Our target is a DUF982 domain-containing protein from an unclassified Mesorhizobium: MATHWFVPPVFVKTETGVRHGCNNAREALEQLKMWTRRGPRWHKAATLCLSALEGDPIDPHIQDRVTPEEVHQAFEAAAKEEWVLRE

We start from this 75-residue minibinder: SEKEEYFFIHVGNVIYNGGKYTPEQVYNKIIKIAKRYGIKISKKIFKKLRKLIKKSKLSKSFKKRVIKLVKKLIQ

In silico complex, binder last:
């Protein structure tokens, strides 16, 4: 199964302070689930990750155009919103 | 539950990022998402939906209308 790959990976700070690299939508969703703030960017990123993994459209504005770059950018924005992005 | 979590992810996106939906359009999207994930709207789930809606930046009248509509779904 093709996965939405991030190039380069998105690096985030875990609970222990360790720098963790996220390479694709599945890994991104796993990290998103650990976060608590869950603002607008979190919801967009999580929705795009689910769309990429499920492949079935609920929102036609998202499902027809879900690319690795869109998921990557949305996840980065969510990580910034949660204050966990490690550049 | 995983399906319940996915339900709230999509619903949150509709509410926080959905652009210029009407309250009725938001309501209909919630129904579609619930159907996709096999979610029945219990009193517990309704309370979580109400909190999510109230935290949004939608107008007070918009929130009131959506909450009223979603309340009809309680099983």
């Amino acid at each position: 199964m093709a996965t939405h790959w991030f190039v380069p990976p998105v690096f985030v700070k875990t609970e222990t302070g360790v720098r963790h690299g996220c390479n694709n939508a599945r890994e991104a969703l796993e990290q998103l689930k650990m976060w608590t703030r869950r603002g607008p960017r979190w919801h967009k990123a999580a929705t795009l990750c689910l769309s990429a993994l499920e492949g079935d459209p609920i929102d036609p504005h998202i499902q027809d155009r879900v690319t690795p770059e869109e998921v990557h950018q949305a996840f980065e924005a969510a990580a910034k919103e949660e204050w966990v992005l490690r550049e | 539950s995983e399906k319940e979590e996915y339900f709230f992810i999509h619903v949150g996106n509709v509410i926080y990022n959905g652009g210029k939906y009407t309250p009725e359009q938001v309501y209909n999207k919630i129904i579609k998402i619930a159907k996709r994930y096999g979610i029945k709207i219990s009193k517990k789930i309704f309370k979580k939906l109400r909190k999510l809606i109230k935290k949004s930046k939608l107008s007070k009248s918009f929130k009131k209308r959506v909450i009223k509509l979603v309340k009809k779904l309680i099983q």

The site is a helical surface of the target, including Lys33, Pro40, Trp42, His43, Ala46, Thr47, Leu50 and Glu54, bordered by loops carrying Arg38, Asp56, Pro57 and Ile58. The binder meets it with its first two helices. Every structure and outcome here comes from computer prediction, with nothing measured at the bench. Each design changes the best binder so far, which we call the parent.

We begin with isoleucine 9 to arginine and tyrosine 37 to glutamate. On helix 1, Ile9 rests against the target's Trp42, Ala46, Thr47 and Leu50; on helix 2, Tyr37 hydrogen-bonds to its Glu54 and touches Ile58. Given these changes, the design is expected to fall far short of the parent. No reliable pose emerges. Plausibly, arginine suits that greasy patch poorly and glutamate repels Glu54.

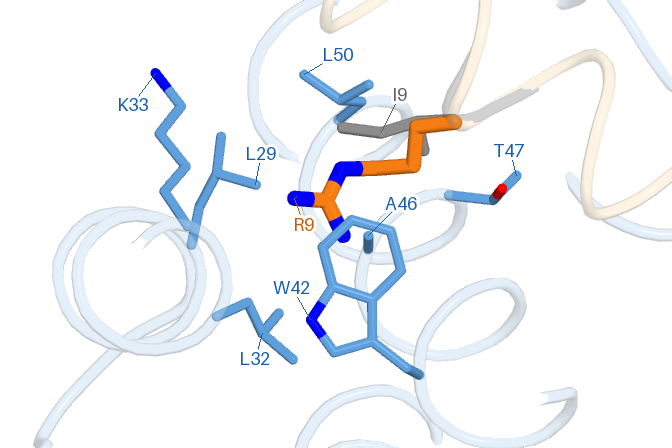
Isoleucine 9 to arginine, laid onto the parent's pose near the target's Trp42, Ala46, Thr47 and Leu50, with the old side chain gray, the new orange and target residues blue. Dashes in these pictures mark polar contacts in a single prediction; the description keeps to bonds found in a majority of the models.

Next come histidine 10 to valine and valine 26 to isoleucine. His10 lies against the target's Ile58, while Val26, in helix 2, has no lasting contact. Our calculations indicate that the pair favors complex formation, so this becomes the parent. Val10 only grazes the target's Thr47, Leu50 and Ile58, Ile26 stays clear, and the binder's Tyr37 leaves Ile58. These contacts don't explain the gain.

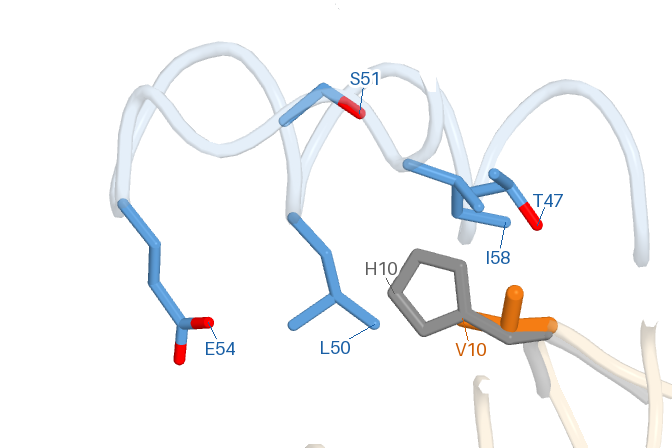
Histidine 10 to valine, with the target's Thr47, Leu50 and Ile58.

Now take asparagine 13 to leucine and arginine 36 to glutamate. Asn13 sits against the target's His43 and Thr47, and Arg36 forms salt bridges with its Glu54 and Asp56. The binder bearing both is predicted to stick far worse than the parent, and its placement is uncertain. Leucine may suit its polar neighbors badly, and glutamate would face like charges.

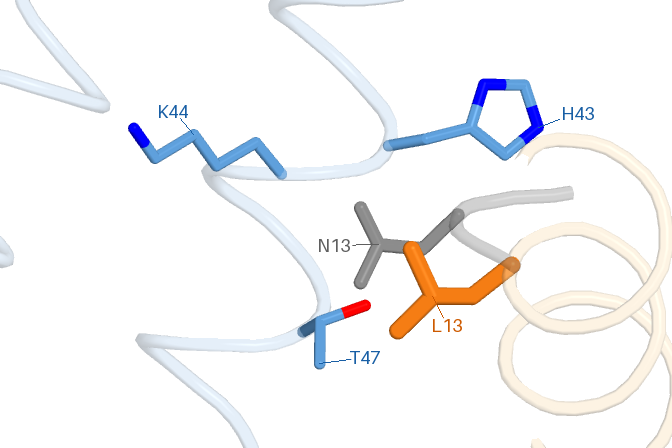
Asparagine 13 to leucine, with the target's His43, Lys44 and Thr47.

On helix 2 we try isoleucine 33 and tyrosine 37, both to phenylalanine. Ile33 has no steady partner, and Tyr37 brushes the target's Leu50 and Glu54. In our screen, predicted binding is essentially unchanged, and the parent stays. Phe33 reaches the target's Ile58 and Phe37 skims Leu50, suggesting that the tyrosine hydroxyl is dispensable here.

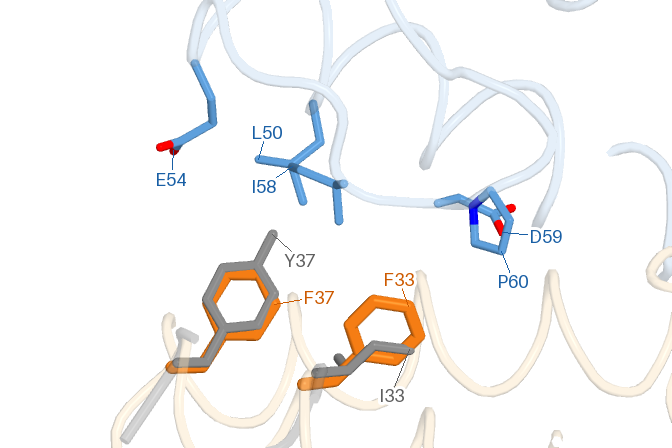
Isoleucine 33 and tyrosine 37 to phenylalanine, with the target's Leu50, Glu54 and Ile58.

Back on helix 1, we change asparagine 13 to threonine and tyrosine 16 to lysine. Asn13 touches the target's His43 and Thr47, and Tyr16 covers its Pro40 and His43. This design is computed to bind far worse, with no dependable pose. Branched threonine may fit awkwardly, and lysine offers those rings no flat face.

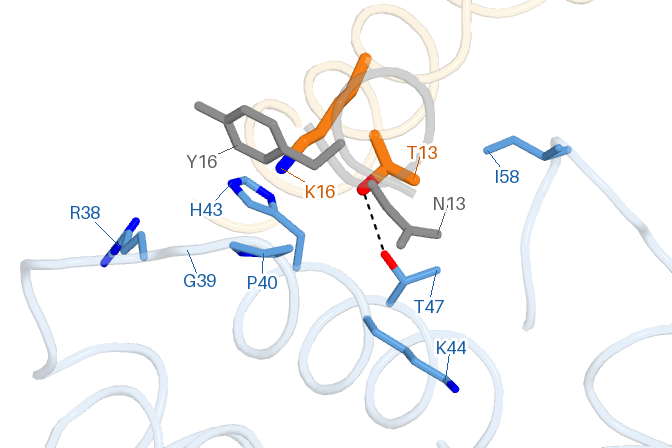
Asparagine 13 to threonine and tyrosine 16 to lysine, with the target's Pro40, His43 and Thr47.

Consider valine 10 back to histidine, with asparagine 17 to glutamine. Val10 grazes the target's Thr47, Leu50 and Ile58, and Asn17 hydrogen-bonds to the backbone of its Pro40. We expect this design to trail the parent. His10 makes only glancing contacts and Gln17 makes no steady ones, perhaps because an extra methylene misplaces the amide.

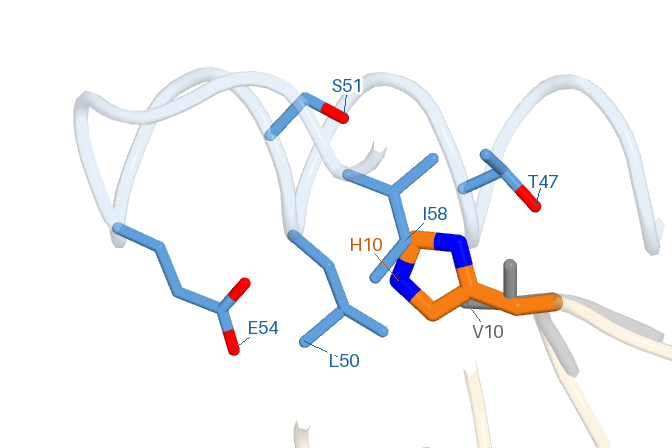
Valine 10 to histidine, with the target's Thr47, Leu50, Ser51 and Glu54.

Then we have tyrosine 6 to valine and isoleucine 33 to serine. Tyr6, on helix 1, leans on the target's Leu50, while Ile33 has no regular contact. The calculations say this disfavors the complex. Val6 still meets Leu50, Ser33 stays clear, and the binder's Tyr16 gains the target's Gly39, but Arg36 loses its bridge to the target's Glu54. Smaller side chains may support the interface less well.

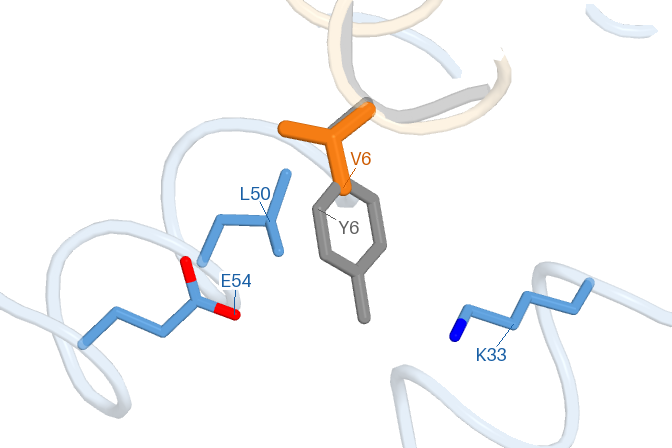
Tyrosine 6 to valine, with the target's Lys33, Leu50 and Glu54.

Also on helix 1 are glutamate 5 to lysine and glycine 12 to leucine. Glu5 forms a salt bridge with the target's Arg38, and Gly12 just reaches its His43. The resulting binder is modelled to hold far more weakly, without a settled pose. Charge repulsion, crowding at His43, or both could be responsible.

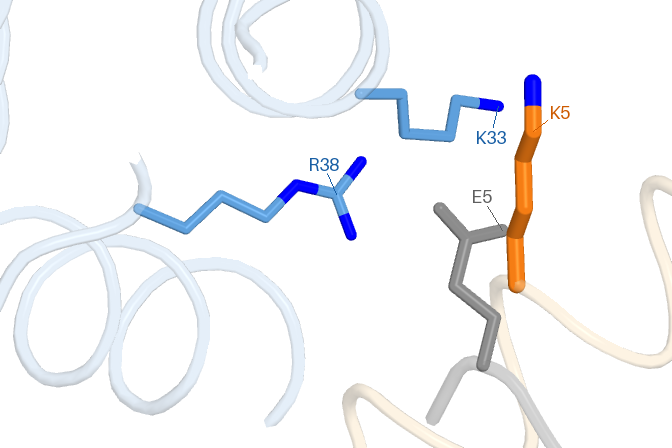
Glutamate 5 to lysine, with the target's Lys33 and Arg38.

Now we pair glutamate 5 to arginine with arginine 36 to lysine. Glu5 bridges to the target's Arg38, and Arg36 to its Glu54 and Asp56. The pair is predicted to weaken binding. Arg5 lands near the target's Lys33 and Arg38, where repulsion is likely. Lys36 forms neither bridge and joins the binder's Val10 and Tyr37 against the target's Pro57.

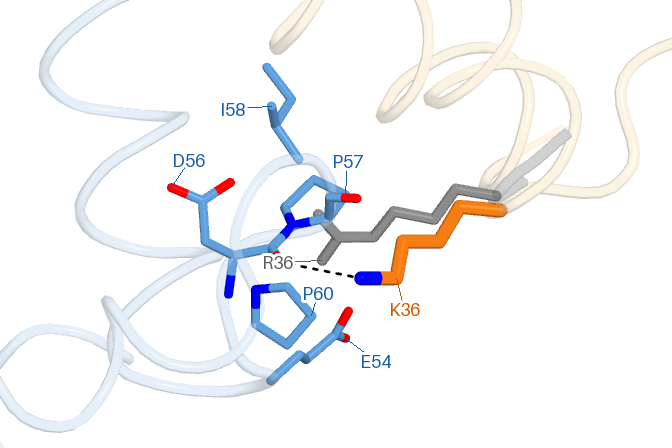
Arginine 36 to lysine, with the target's Glu54, Asp56 and Pro57.

Take isoleucine 9 to phenylalanine and asparagine 17 to glutamine. Ile9 fills the target's patch around Trp42 and Leu50, its backbone hydrogen-bonding to His43 and Thr47; Asn17 bonds to the target's Pro40. Predicted binding is far worse, and no pose is trustworthy. Glutamine did less harm in its earlier pairing, which suggests that the ring is too bulky for position 9.

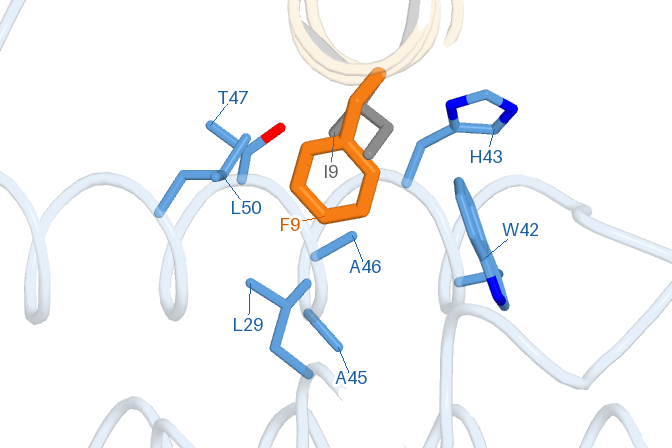
Isoleucine 9 to phenylalanine, laid onto the parent's pose near the target's Trp42, Ala46 and Leu50.

We turn to tyrosine 16 to phenylalanine and arginine 36 to glutamine. Tyr16 covers the target's Pro40 and His43, and Arg36 bridges to its Glu54 and Asp56. This design is expected to surpass the parent, and it takes over that role. Phe16 keeps both contacts, while the binder's Gln36, Val10 and Tyr37 settle on the target's Pro57. The salt bridges seem expendable, though we can't credit either change alone.

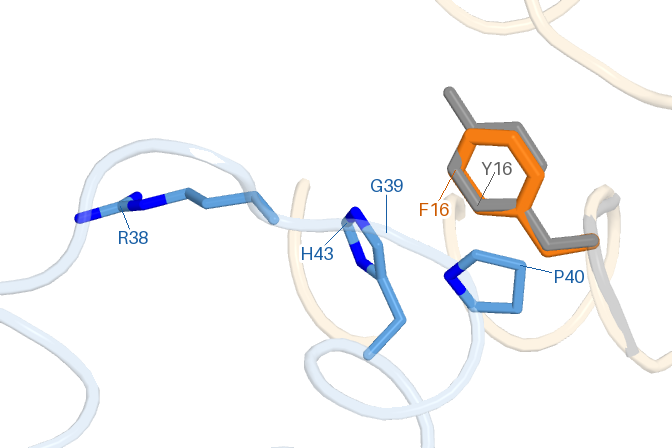
Tyrosine 16 to phenylalanine, with the target's Pro40 and His43.

From there we try phenylalanine 8 to leucine and glycine 12 to phenylalanine. Both helix 1 residues lightly touch the target's His43. Our calculations strongly disfavor this complex and give no clear pose. A ring probably cannot fit where glycine lets the helices approach closely.

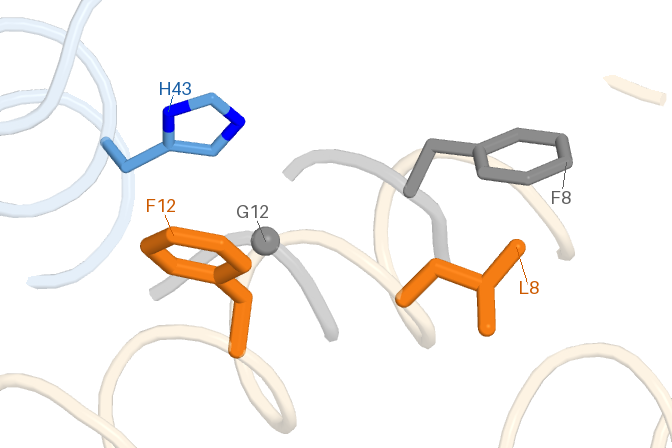
Phenylalanine 8 to leucine and glycine 12 to phenylalanine, with the target's His43.

Next are glutamate 2 and isoleucine 33, both to lysine. Glu2, early in helix 1, brushes the target's Lys33, and Ile33 now rests on its Ile58. This binder is predicted to stick far worse. Its Lys2 grazes the target's Glu54, its Lys33 bridges to Asp56, and its Lys55 bonds to the backbone of Arg37. But Val10 and Tyr37 leave the target's Pro57, and Ile9 loses its bond to His43. The polar gains apparently don't repay these losses.

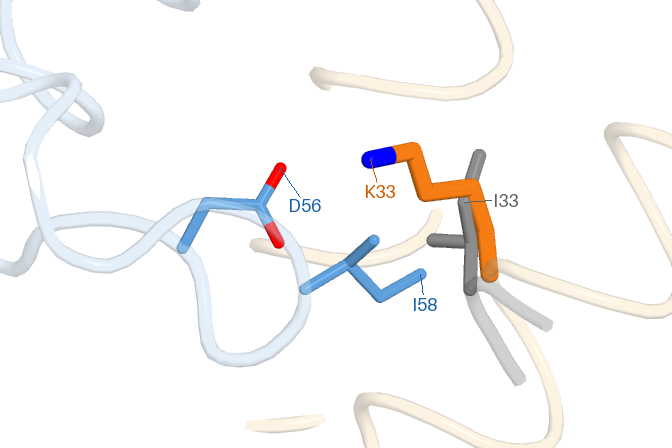
Isoleucine 33 to lysine, with the target's Asp56 and Ile58.

Consider phenylalanine 16 to glutamine and glutamine 36 to histidine. Phe16 lies on the target's Pro40 and His43, and Gln36 on its Pro57. The screen predicts much weaker binding. Both replacements keep those partners, yet the binder's Glu5, Ile9 and Asn17 lose links to the target's Lys33, His43 and Pro40, respectively. The ring at 16 may help seat the whole helix.

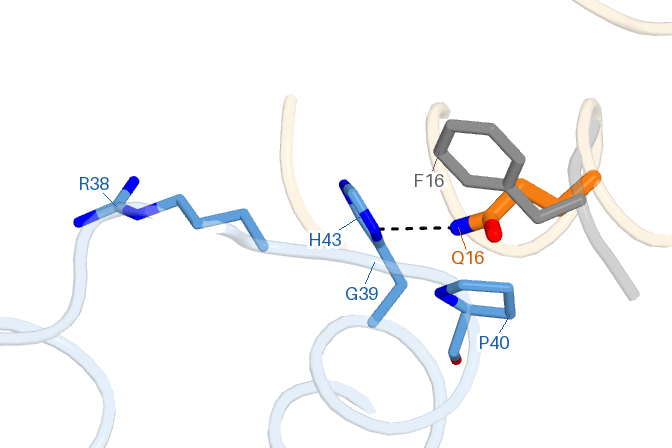
Phenylalanine 16 to glutamine, with the target's Pro40 and His43.

Here we change glutamate 2 to leucine and lysine 29 to aspartate. Glu2 skims the target's Lys33, and Lys29, on helix 2, lies against its Ile58. The design is computed to bind worse. Leu2 still skims, while Asp29 touches the target's Pro60 and bonds to His61. The binder's Asn13 and Tyr21 also gain hydrogen bonds, but Val10 moves to the target's Ile58, and Ile33 and Gln36 lose their partners. This rearranged grip on the loop seems poorer.

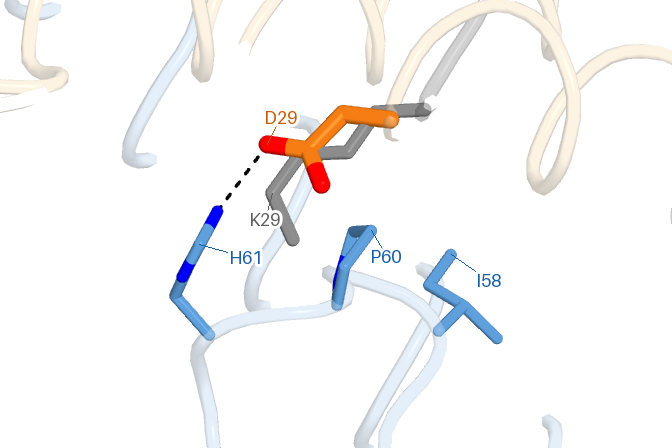
Lysine 29 to aspartate, with the target's Ile58, Pro60 and His61.

Now come asparagine 17 to threonine and isoleucine 33 to lysine. Asn17 bonds to the target's Pro40 backbone, and Ile33 meets its Ile58. We expect the design to fall far below the parent. Thr17 loses contact, perhaps being too short, and the binder's Lys33 only grazes Ile58. Packing on the target's Pro57 and Lys33 also recedes, so both helices appear loosened.

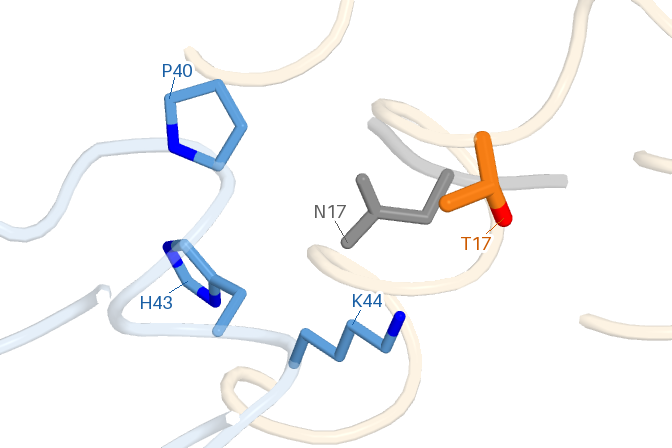
Asparagine 17 to threonine, with the target's Pro40, His43 and Lys44.

We also try glutamate 5 and isoleucine 9, both to threonine. Glu5 lies along the target's Lys33, and Ile9 against its Trp42, Ala46 and Leu50. The calculations weigh heavily against this complex, leaving its pose unresolved. Threonine probably underfills the hydrophobic patch, and position 5 loses a charge suited to its basic neighbors.

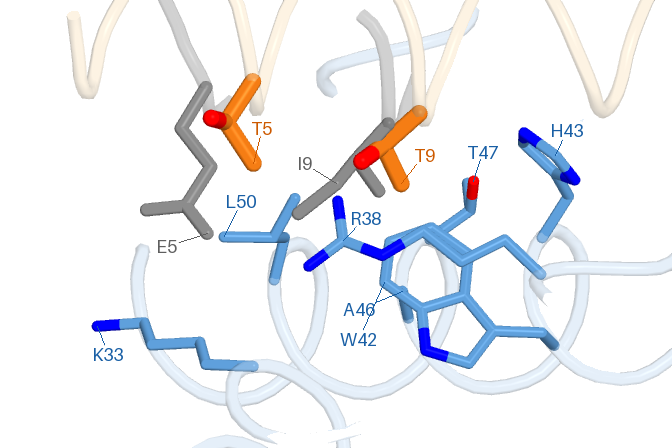
Glutamate 5 and isoleucine 9 to threonine, with the target's Lys33, Trp42, Ala46 and Leu50.

Take valine 10 to tyrosine and lysine 55 to valine. Val10 touches the target's Pro57, and Lys55, on helix 3, brushes its Arg37 and Arg38. This binder is predicted to stick about as well as the parent, which we keep. Tyr10 adds the target's Thr47 and Leu50 and hydrogen-bonds to Ser51, while Val55 disengages. The binder's Glu5 and Ile9 lose contacts, so gains and losses may cancel.

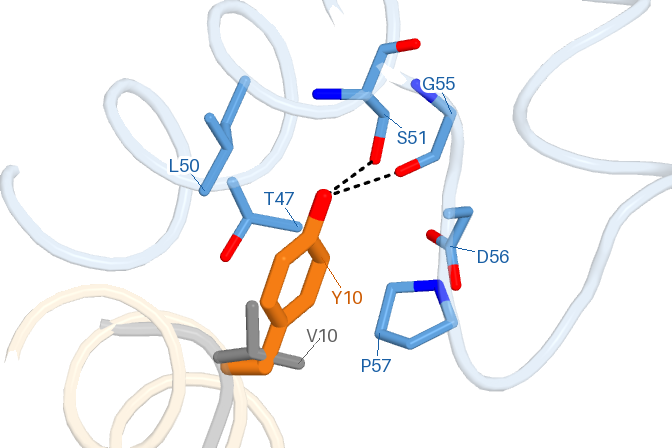
Valine 10 to tyrosine, with the target's Thr47, Leu50, Ser51 and Pro57.

Then we change glycine 12 to asparagine and asparagine 13 to tyrosine. Gly12 grazes the target's His43, and Asn13 sits against its His43 and Thr47. The screen predicts a large loss of binding and no convincing pose. Both replacements are larger and probably crowd His43.

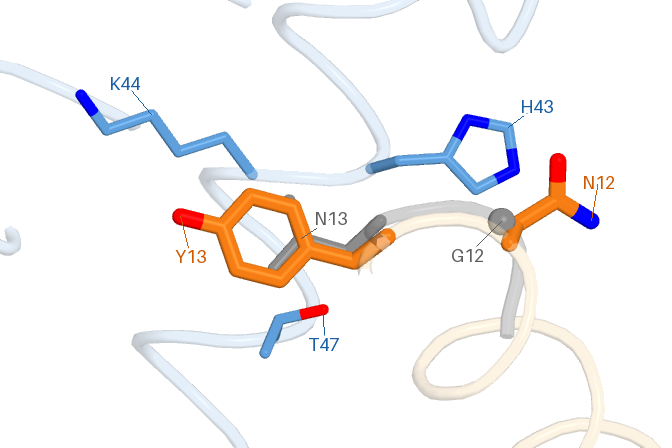
Glycine 12 to asparagine and asparagine 13 to tyrosine, with the target's His43, Lys44 and Thr47.

The best design therefore carries histidine 10 to valine, tyrosine 16 to phenylalanine, valine 26 to isoleucine and arginine 36 to glutamine. It has a confidently modelled interface and is predicted to bind far better than the start: SEKEEYFFIVVGNVIFNGGKYTPEQIYNKIIKIAKQYGIKISKKIFKKLRKLIKKSKLSKSFKKRVIKLVKKLIQ

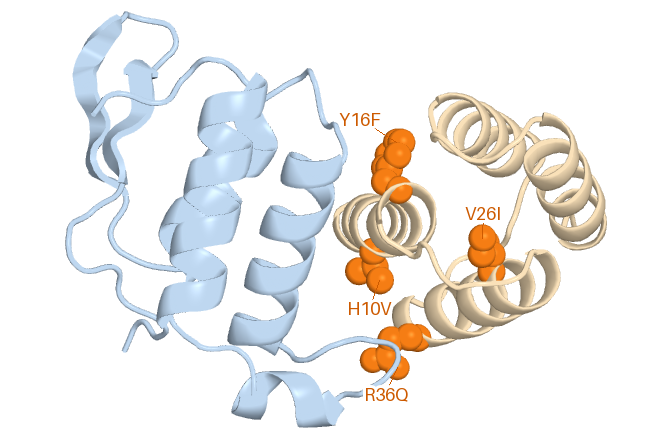
The final complex, with the target pale blue, the binder pale orange and the changed side chains as orange spheres.

So what does this target want? Changes came in pairs, so individual roles remain inferences. On helix 1, the predictions favor isoleucine at 9 against the target's Trp42, Ala46 and Leu50, glycine at 12 and asparagine at 13 beside its His43, an aromatic ring at 16 over its Pro40, and asparagine at 17 to reach that proline's backbone. Glutamate at 5 and tyrosine at 6 suit the edge by the target's Lys33, while position 10 accommodates valine or tyrosine.

On helix 2, they favor packing on the target's loop: lysine at 29 and a hydrophobic residue at 33 against Ile58, with glutamine at 36 and an aromatic at 37 near Pro57. They disfavor positive charge at 5, polar or bulky replacements at 9, added bulk at 12, lysine at 33, and trading away this packing for new polar contacts.